Biochemist: The target is a putative nickel-responsive regulator from Methanosarcinales: MTNELARIGITLPNDLLAHFDEAIINNGHASRSDAIRDALRRYIQYHEWMNDVKGERIGIFEIVYNPVKKGLPAIIEKIIFESNEILLSSMRVHITSDYYMRILVLRGDGEHLVKLAEQLTAQKGVIHVKINTVNFCE

The starting binder is a nanobody, numbered sequentially along its chain: EVQLVESGGGLVQPGGSLTLSCAASGFTVSDYNMAWYRQAPGKKRELVAAITDEGIILYMDSVKGRFTISRDNAKNSVYLQMNSLRAEDTAVYYCARGPDGSLVFDSWGQGTLVTVSS

Co-folded model of the target and the binder:
Amino acid sequence: MTNELARIGITLPNDLLAHFDEAIINNGHASRSDAIRDALRRYIQYHEWMNDVKGERIGIFEIVYNPVKKGLPAIIEKIIFESNEILLSSMRVHITSDYYMRILVLRGDGEHLVKLAEQLTAQKGVIHVKINTVNFCE
Amino acid sequence: EVQLVESGGGLVQPGGSLTLSCAASGFTVSDYNMAWYRQAPGKKRELVAAITDEGIILYMDSVKGRFTISRDNAKNSVYLQMNSLRAEDTAVYYCARGPDGSLVFDSWGQGTLVTVSS
Repeated sequence: MTNELARIGITLPNDLLAHFDEAIINNGHASRSDAIRDALRRYIQYHEWMNDVKGERIGIFEIVYNPVKKGLPAIIEKIIFESNEILLSSMRVHITSDYYMRILVLRGDGEHLVKLAEQLTAQKGVIHVKINTVNFCE
Repeated sequence: EVQLVESGGGLVQPGGSLTLSCAASGFTVSDYNMAWYRQAPGKKRELVAAITDEGIILYMDSVKGRFTISRDNAKNSVYLQMNSLRAEDTAVYYCARGPDGSLVFDSWGQGTLVTVSS
């Protein structure tokens, strides 16, 4: 296979590049270019997976947020309440006084689960939303 | 040991009001998420309103502004005030308990029938 290589220029914060270089060494990559190509493939694969989430899935959500942000706990509970028909399990974890975690297990259409994750991520004061989906049928 | 007993259901005309009560025993209502569900004949049970252990109150859009959930910790009870009742509110209403921040409910009462009819 013969593909032309493209050259691109990027600007990175110095501390990010330093941490990346450490990761390159620790994971045995041959070069920065090799590690960057690998990172780009993973990014593409993740977004193709997000766009290909069709049919019913089990979604596992982890949501980290600041409970001291006024109104945010009520907003989080309201969003979860609106998805109550697909909610299988929920847990609230007090990580610190400034960071709470909600863990949700839902059974629903994959597109709906992705939209829910986006809705939660958009809330001011939500620090982290991660979704993992499992296809248990088959 | 855990018991939830609903009461206050009955026959009422459209536009009327009812107050449902849920008396709890075997646990303290303020330590749990509490909810009202309803089930109309031939339909799925649906969540109507909830009050969390932290006091956050939640309503389905179809009942917002007409129904009010509350709790009385001294009586270890949860209430649903239903105003401006409509025929589509006809259902068996159930009180439910959910653990620790969860809206997944593990204990239920036997239900109380609300009929809205001319």

Structural biologist: All the structures and outcomes here are computed, with nothing measured experimentally.

Biochemist: Binder Asn33, in CDR1, has no steady contact with the target. Does Asn33→Tyr leave binding better or worse than at the start?

Structural biologist: Far better, by prediction, so this mutant becomes the incumbent. Tyr33 hydrogen-bonds to target Glu77 and Arg92 and rests against Glu77, which binder Thr52 now meets too. The long, rigid ring probably carries its hydroxyl across a gap that asparagine cannot span.

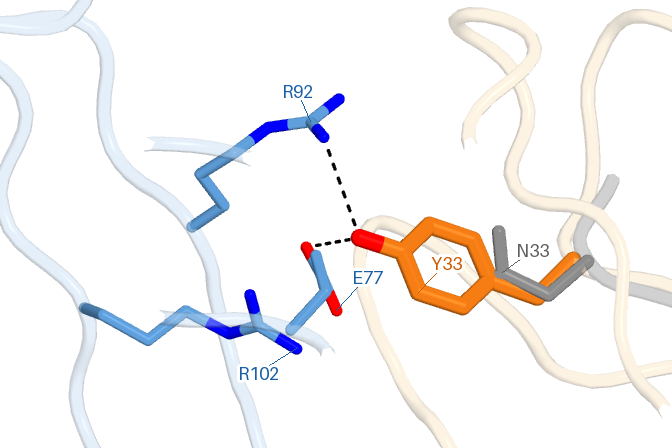
Asn33→Tyr beside target Glu77, Arg92 and Arg102, with the old side chain gray, the new one orange and target residues blue. Here and below, any dashes link polar atoms that lie close in one sampled model; the text goes by what most predictions agree on, which may be fewer bonds.

Biochemist: Binder Leu58, in CDR2, lies against Glu77, Lys78 and Phe81 on a target helix. Would Leu58→Val be worth keeping?

Structural biologist: No, predicted binding declines. Valine meets the same residues but, being shorter, may fill the space less well. Binder Tyr37, Tyr59 and Met60 pick up contacts, while the backbone of binder Gly101 loses its hydrogen bond to target Arg102.

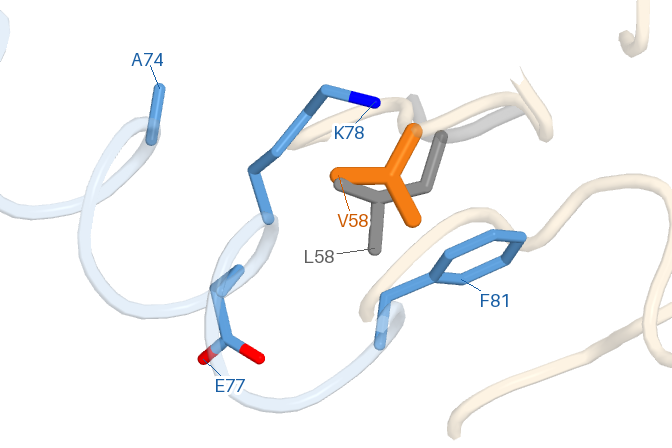
Leu58→Val with target Glu77, Lys78 and Phe81.

Biochemist: In CDR3, the Gly101 backbone hydrogen-bonds to target Ser90 and Arg102, which binder Ser102 only grazes. I'm thinking about Gly101→Thr with Ser102→Tyr. Worth it?

Structural biologist: Probably not; binding is predicted to fall. Tyr102 settles against target Ser90 and Met91, but Thr101 loses the backbone bonds and merely brushes target Arg92. Those bonds may be worth more than the added packing, though this pair cannot separate the two mutations.

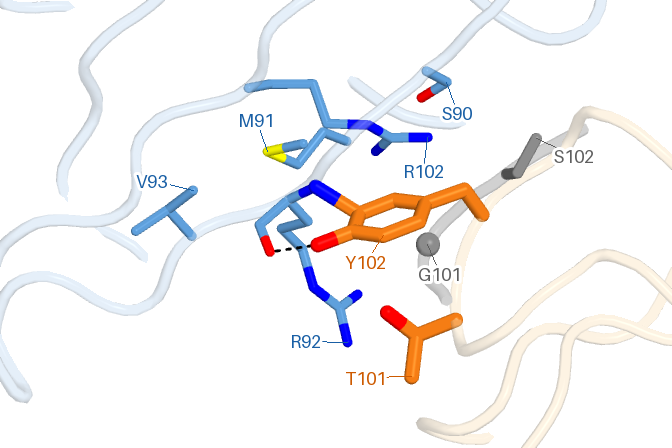
Gly101→Thr and Ser102→Tyr with target Ser90, Met91, Arg92 and Arg102.

Biochemist: The incumbent's Tyr33 bonds to target Glu77 and Arg92 and leans on Glu77. Is Tyr33→Met an upgrade?

Structural biologist: No, a large predicted downgrade. Methionine hardly reaches Glu77 and makes neither hydrogen bond. Binder Thr52, Glu54 and Gly101 lose contacts as well. A long hydrophobic chain seems a poor substitute for a hydroxyl-bearing ring between these charged residues.

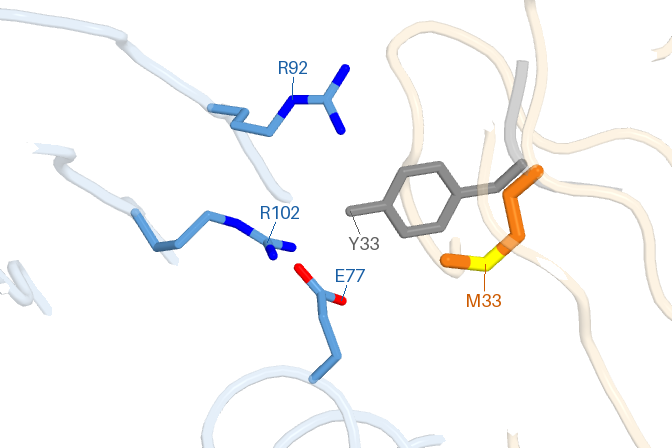
Tyr33→Met with target Glu77, Arg92 and Arg102.

Biochemist: In the incumbent, CDR3's Asp100 only skims target Ser90, Met91 and Arg92. Summarise the binding consequence of Asp100→Trp.

Structural biologist: Essentially unaltered binding is expected, and the incumbent stays. Tryptophan finds no steady contact with the target. Apparently the aspartate contributes little here, and a large ring adds nothing without a surface to cover.

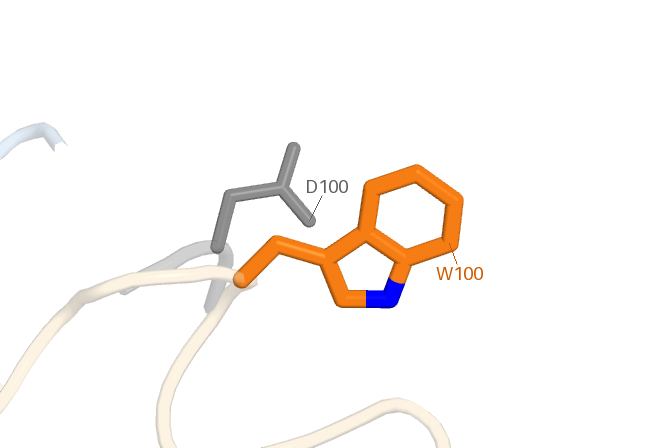
Asp100→Trp, with no target residue near enough to be drawn.

Biochemist: Binder Leu103, also in CDR3, sits against target Ile80 and Phe81. Tell me whether Leu103→Arg binds better or worse than the incumbent.

Structural biologist: Far worse, the prediction says. Arginine gives up that packing and just grazes target Asn84 and Leu87. Binder Tyr33 also loses its hold on target Glu77 and Arg92. A charged group is costly to bury on a hydrophobic patch, and the mismatch likely unsettles the neighboring contacts.

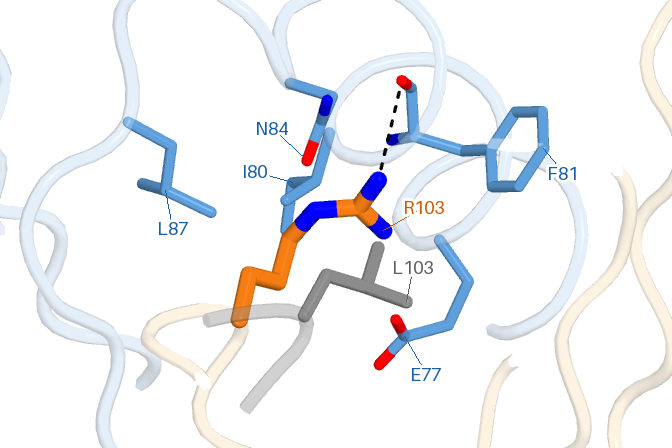
Leu103→Arg with target Ile80, Phe81, Asn84 and Leu87.

Biochemist: Next door, binder Val104 rests on target Leu87, Leu88 and Ser89. If Val104→Arg were adopted, would it be worth keeping?

Structural biologist: No, computed binding declines with it. Arginine loses Leu87 and keeps only glancing contact with Leu88 and Ser89. This spot, where a target loop runs into a strand, seems to suit a compact hydrophobic side chain better than a long charged one.

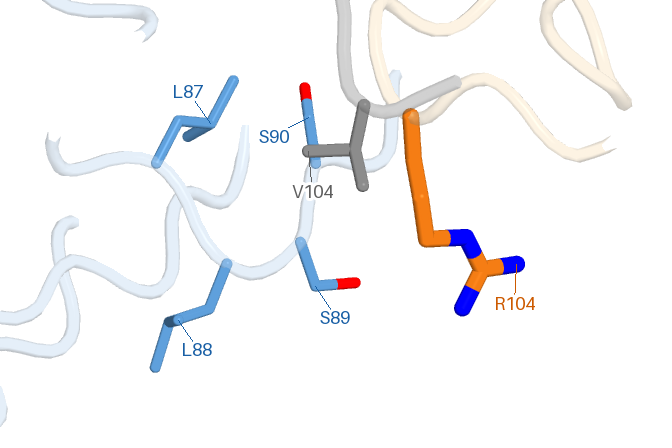
Val104→Arg with target Leu87, Leu88 and Ser89.

Biochemist: So binder Leu103 still covers target Ile80 and Phe81, and binder Val104 covers target Leu87 through Ser89. Is Leu103→Phe with Val104→Ile worth it?

Structural biologist: Probably, yes. A gain in binding is predicted, and both mutations join Tyr33 in the incumbent. Each new residue keeps its predecessor's partners. Somewhat larger hydrophobic side chains plausibly fill the same spaces more fully, but I can't assign the gain to either one.

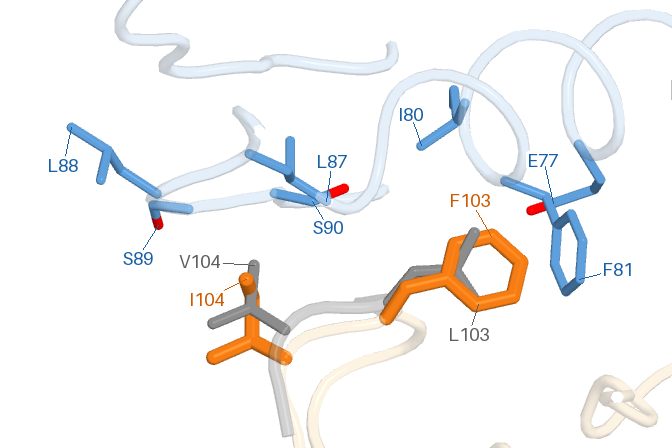
Leu103→Phe and Val104→Ile with target Ile80, Phe81, Leu87, Leu88 and Ser89.

Biochemist: In this new incumbent, Leu58 still lies on target Glu77, Lys78 and Phe81. Is Leu58→Val an upgrade in this setting?

Structural biologist: No, it is again a predicted downgrade. Valine keeps those partners, and target Lys78 gains a hydrogen bond from the binder's Tyr59 backbone and a salt bridge from its Asp61. These additions apparently cannot make up for leucine's reach.

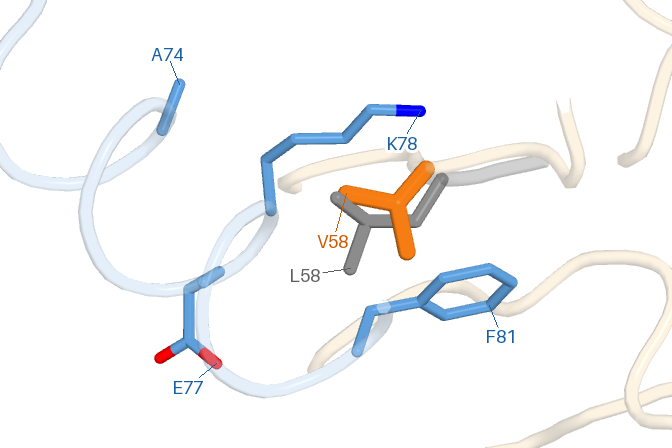
Leu58→Val with target Ala74, Glu77, Lys78 and Phe81.

Biochemist: Beside Leu58 and its helix contacts, binder Tyr59 only brushes target Phe81. Summarise what Leu58→Ile with Tyr59→Arg does to binding.

Structural biologist: Greatly reduced binding is predicted. Ile58 retains leucine's partners, and Arg59 grazes target Lys78. Binder Tyr37 and Asp61 gain polar contacts, while binder Leu47 comes away from target Asn84. Isoleucine branches nearer the backbone and may fit poorly, or arginine may be unwelcome near the positive Lys78. Either mutation could be responsible.

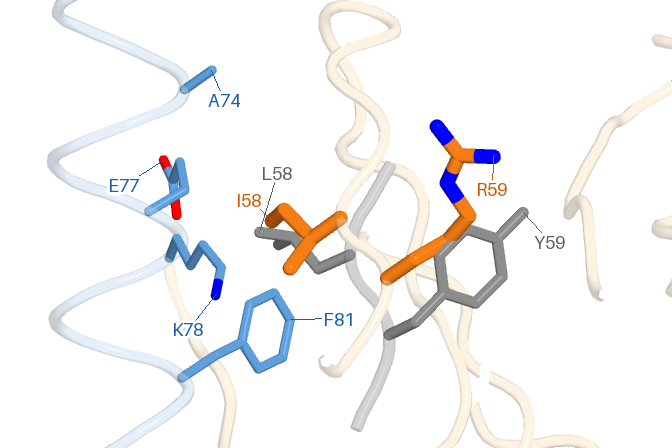
Leu58→Ile and Tyr59→Arg with target Glu77, Lys78 and Phe81.

Biochemist: With binder Leu58 still against target Glu77, Lys78 and Phe81, does Leu58→Tyr leave binding better or worse?

Structural biologist: Far worse, as modelled. Tyrosine keeps those contacts and adds a hydrogen bond to the backbone of target Ala74. However, binder Thr52 loses target Glu77, and binder Ile56 loses both Pro73 and Glu77. The ring may crowd its neighbors off the helix. Together with valine, this suggests a site sensitive to size and shape.

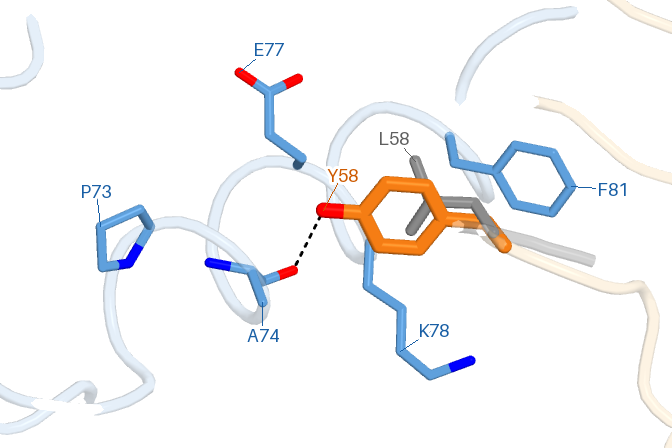
Leu58→Tyr with target Pro73, Ala74, Glu77, Lys78 and Phe81.

Biochemist: In CDR2, Asp53 forms a salt bridge with target Arg92, and Tyr59 lightly touches target Phe81. Would Asp53→Glu with Tyr59→Arg be worth keeping?

Structural biologist: No, binding is expected to decline. Glu53 keeps the salt bridge and Arg59 still skims Phe81, so the contacts don't explain it. Both mutants carrying Arg59 fare poorly, but neither tests it alone.

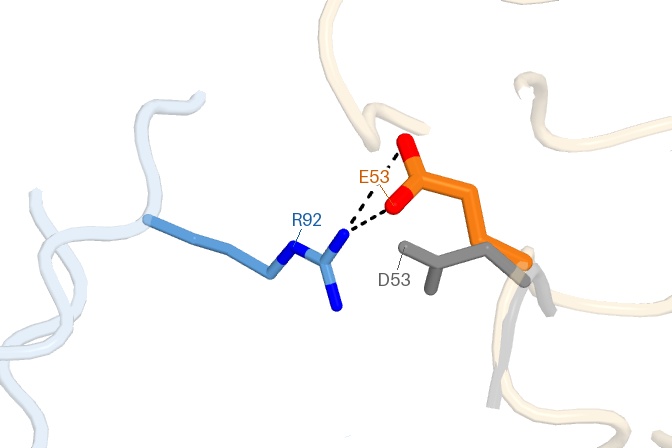
Asp53→Glu with target Arg92.

Biochemist: Binder Asp100 now makes only faint contact with target Arg92. I'm thinking about Asp100→Pro. Worth it?

Structural biologist: Probably, yes. Predicted binding improves, and Pro100 enters the incumbent. Its contact with Arg92 is just as faint, so no new interaction accounts for the gain. Proline restricts the backbone and may hold CDR3 in a useful shape, which would fit with tryptophan making no difference here.

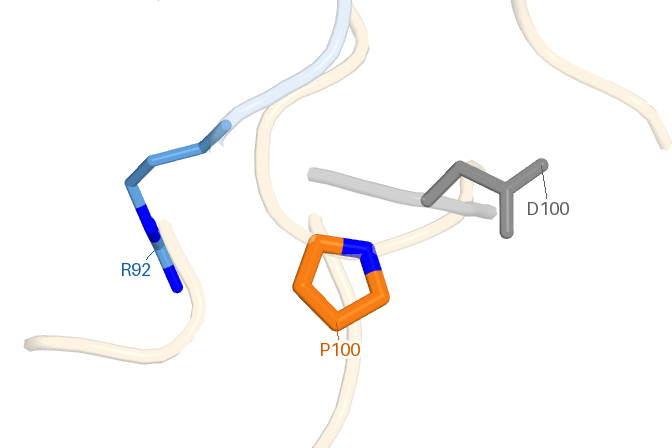
Asp100→Pro with target Arg92.

Biochemist: Binder Gly101 still bonds through its backbone to target Ser90 and Arg102. Is Gly101→Asn an upgrade?

Structural biologist: No, a steep downgrade in predicted binding. Asparagine lies against target Arg92 and hydrogen-bonds to its side chain and backbone, but the original bonds disappear, as they do with threonine. Glycine probably allows a close approach or a backbone conformation that these side chains prevent.

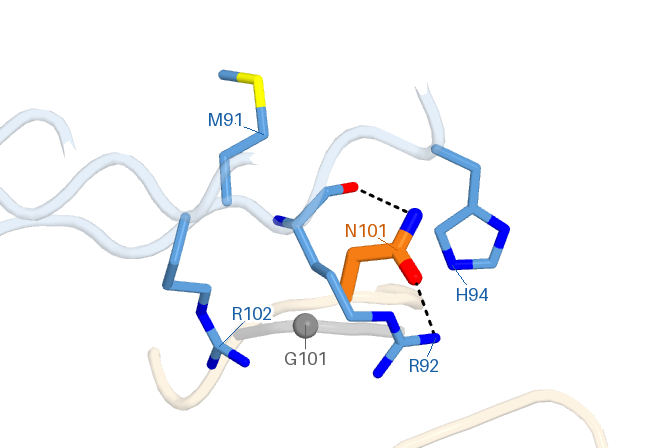
Gly101→Asn with target Met91, Arg92, His94 and Arg102.

Biochemist: Binder Ala50, in CDR2, is tucked against target Phe81. Summarise the binding consequence of Ala50→Arg.

Structural biologist: Sharply reduced binding, by prediction. Arginine gains a salt bridge to target Glu77 but abandons Phe81. Binder Tyr33 loses its bond to target Arg92, and framework residues Lys44 and Leu47 lose target Glu85 and Asn84, respectively. There is probably too little room for so large a side chain.

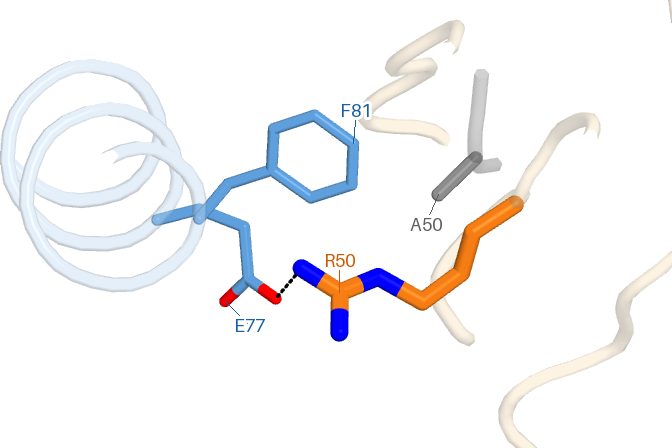
Ala50→Arg with target Glu77 and Phe81.

Biochemist: Binder Tyr59 just grazes target Phe81. Tell me whether Tyr59→Phe binds better or worse than the incumbent.

Structural biologist: Neither; predicted binding looks about equal, so Tyr59 stays. Phenylalanine makes the same light contact, suggesting that the hydroxyl matters little here.

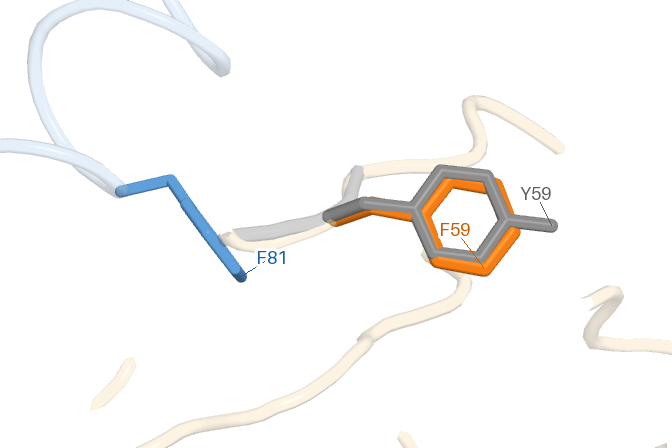
Tyr59→Phe with target Phe81.

Biochemist: Which design ranks best overall?

Structural biologist: The one carrying Asn33→Tyr, Asp100→Pro, Leu103→Phe and Val104→Ile. It is predicted to bind far better than the start, and its interface is modelled with confidence. Its sequence is: EVQLVESGGGLVQPGGSLTLSCAASGFTVSDYYMAWYRQAPGKKRELVAAITDEGIILYMDSVKGRFTISRDNAKNSVYLQMNSLRAEDTAVYYCARGPPGSFIFDSWGQGTLVTVSS

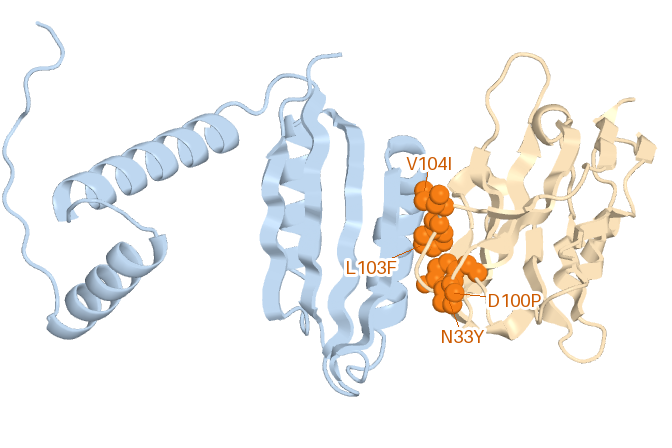
The final complex, with the target pale blue, the binder pale orange and side chains that differ from the start as orange spheres.

Biochemist: What does this target want from a binder?

Structural biologist: The predictions favor close-fitting hydrophobic residues around target Phe81: a small alanine at binder position 50, leucine at 58 and a sizeable nonpolar side chain at 103, with framework Leu47 alongside. Another hydrophobic residue at 104 covers target Leu87 through Ser89, and Phe103 with Ile104 is the best pairing tried.

On the polar side, they favor binder Tyr33 linking target Glu77 and Arg92, with binder Asp53 also pairing with Arg92. In CDR3, they prefer glycine at 101, for its backbone bonds to target Ser90 and Arg102, and proline just before it.

They argue against arginine at binder positions 50, 103 and 104, against shrinking or enlarging Leu58, and against replacing Tyr33 or Gly101. A new hydrogen bond or salt bridge is not expected to help when it displaces the contacts already there.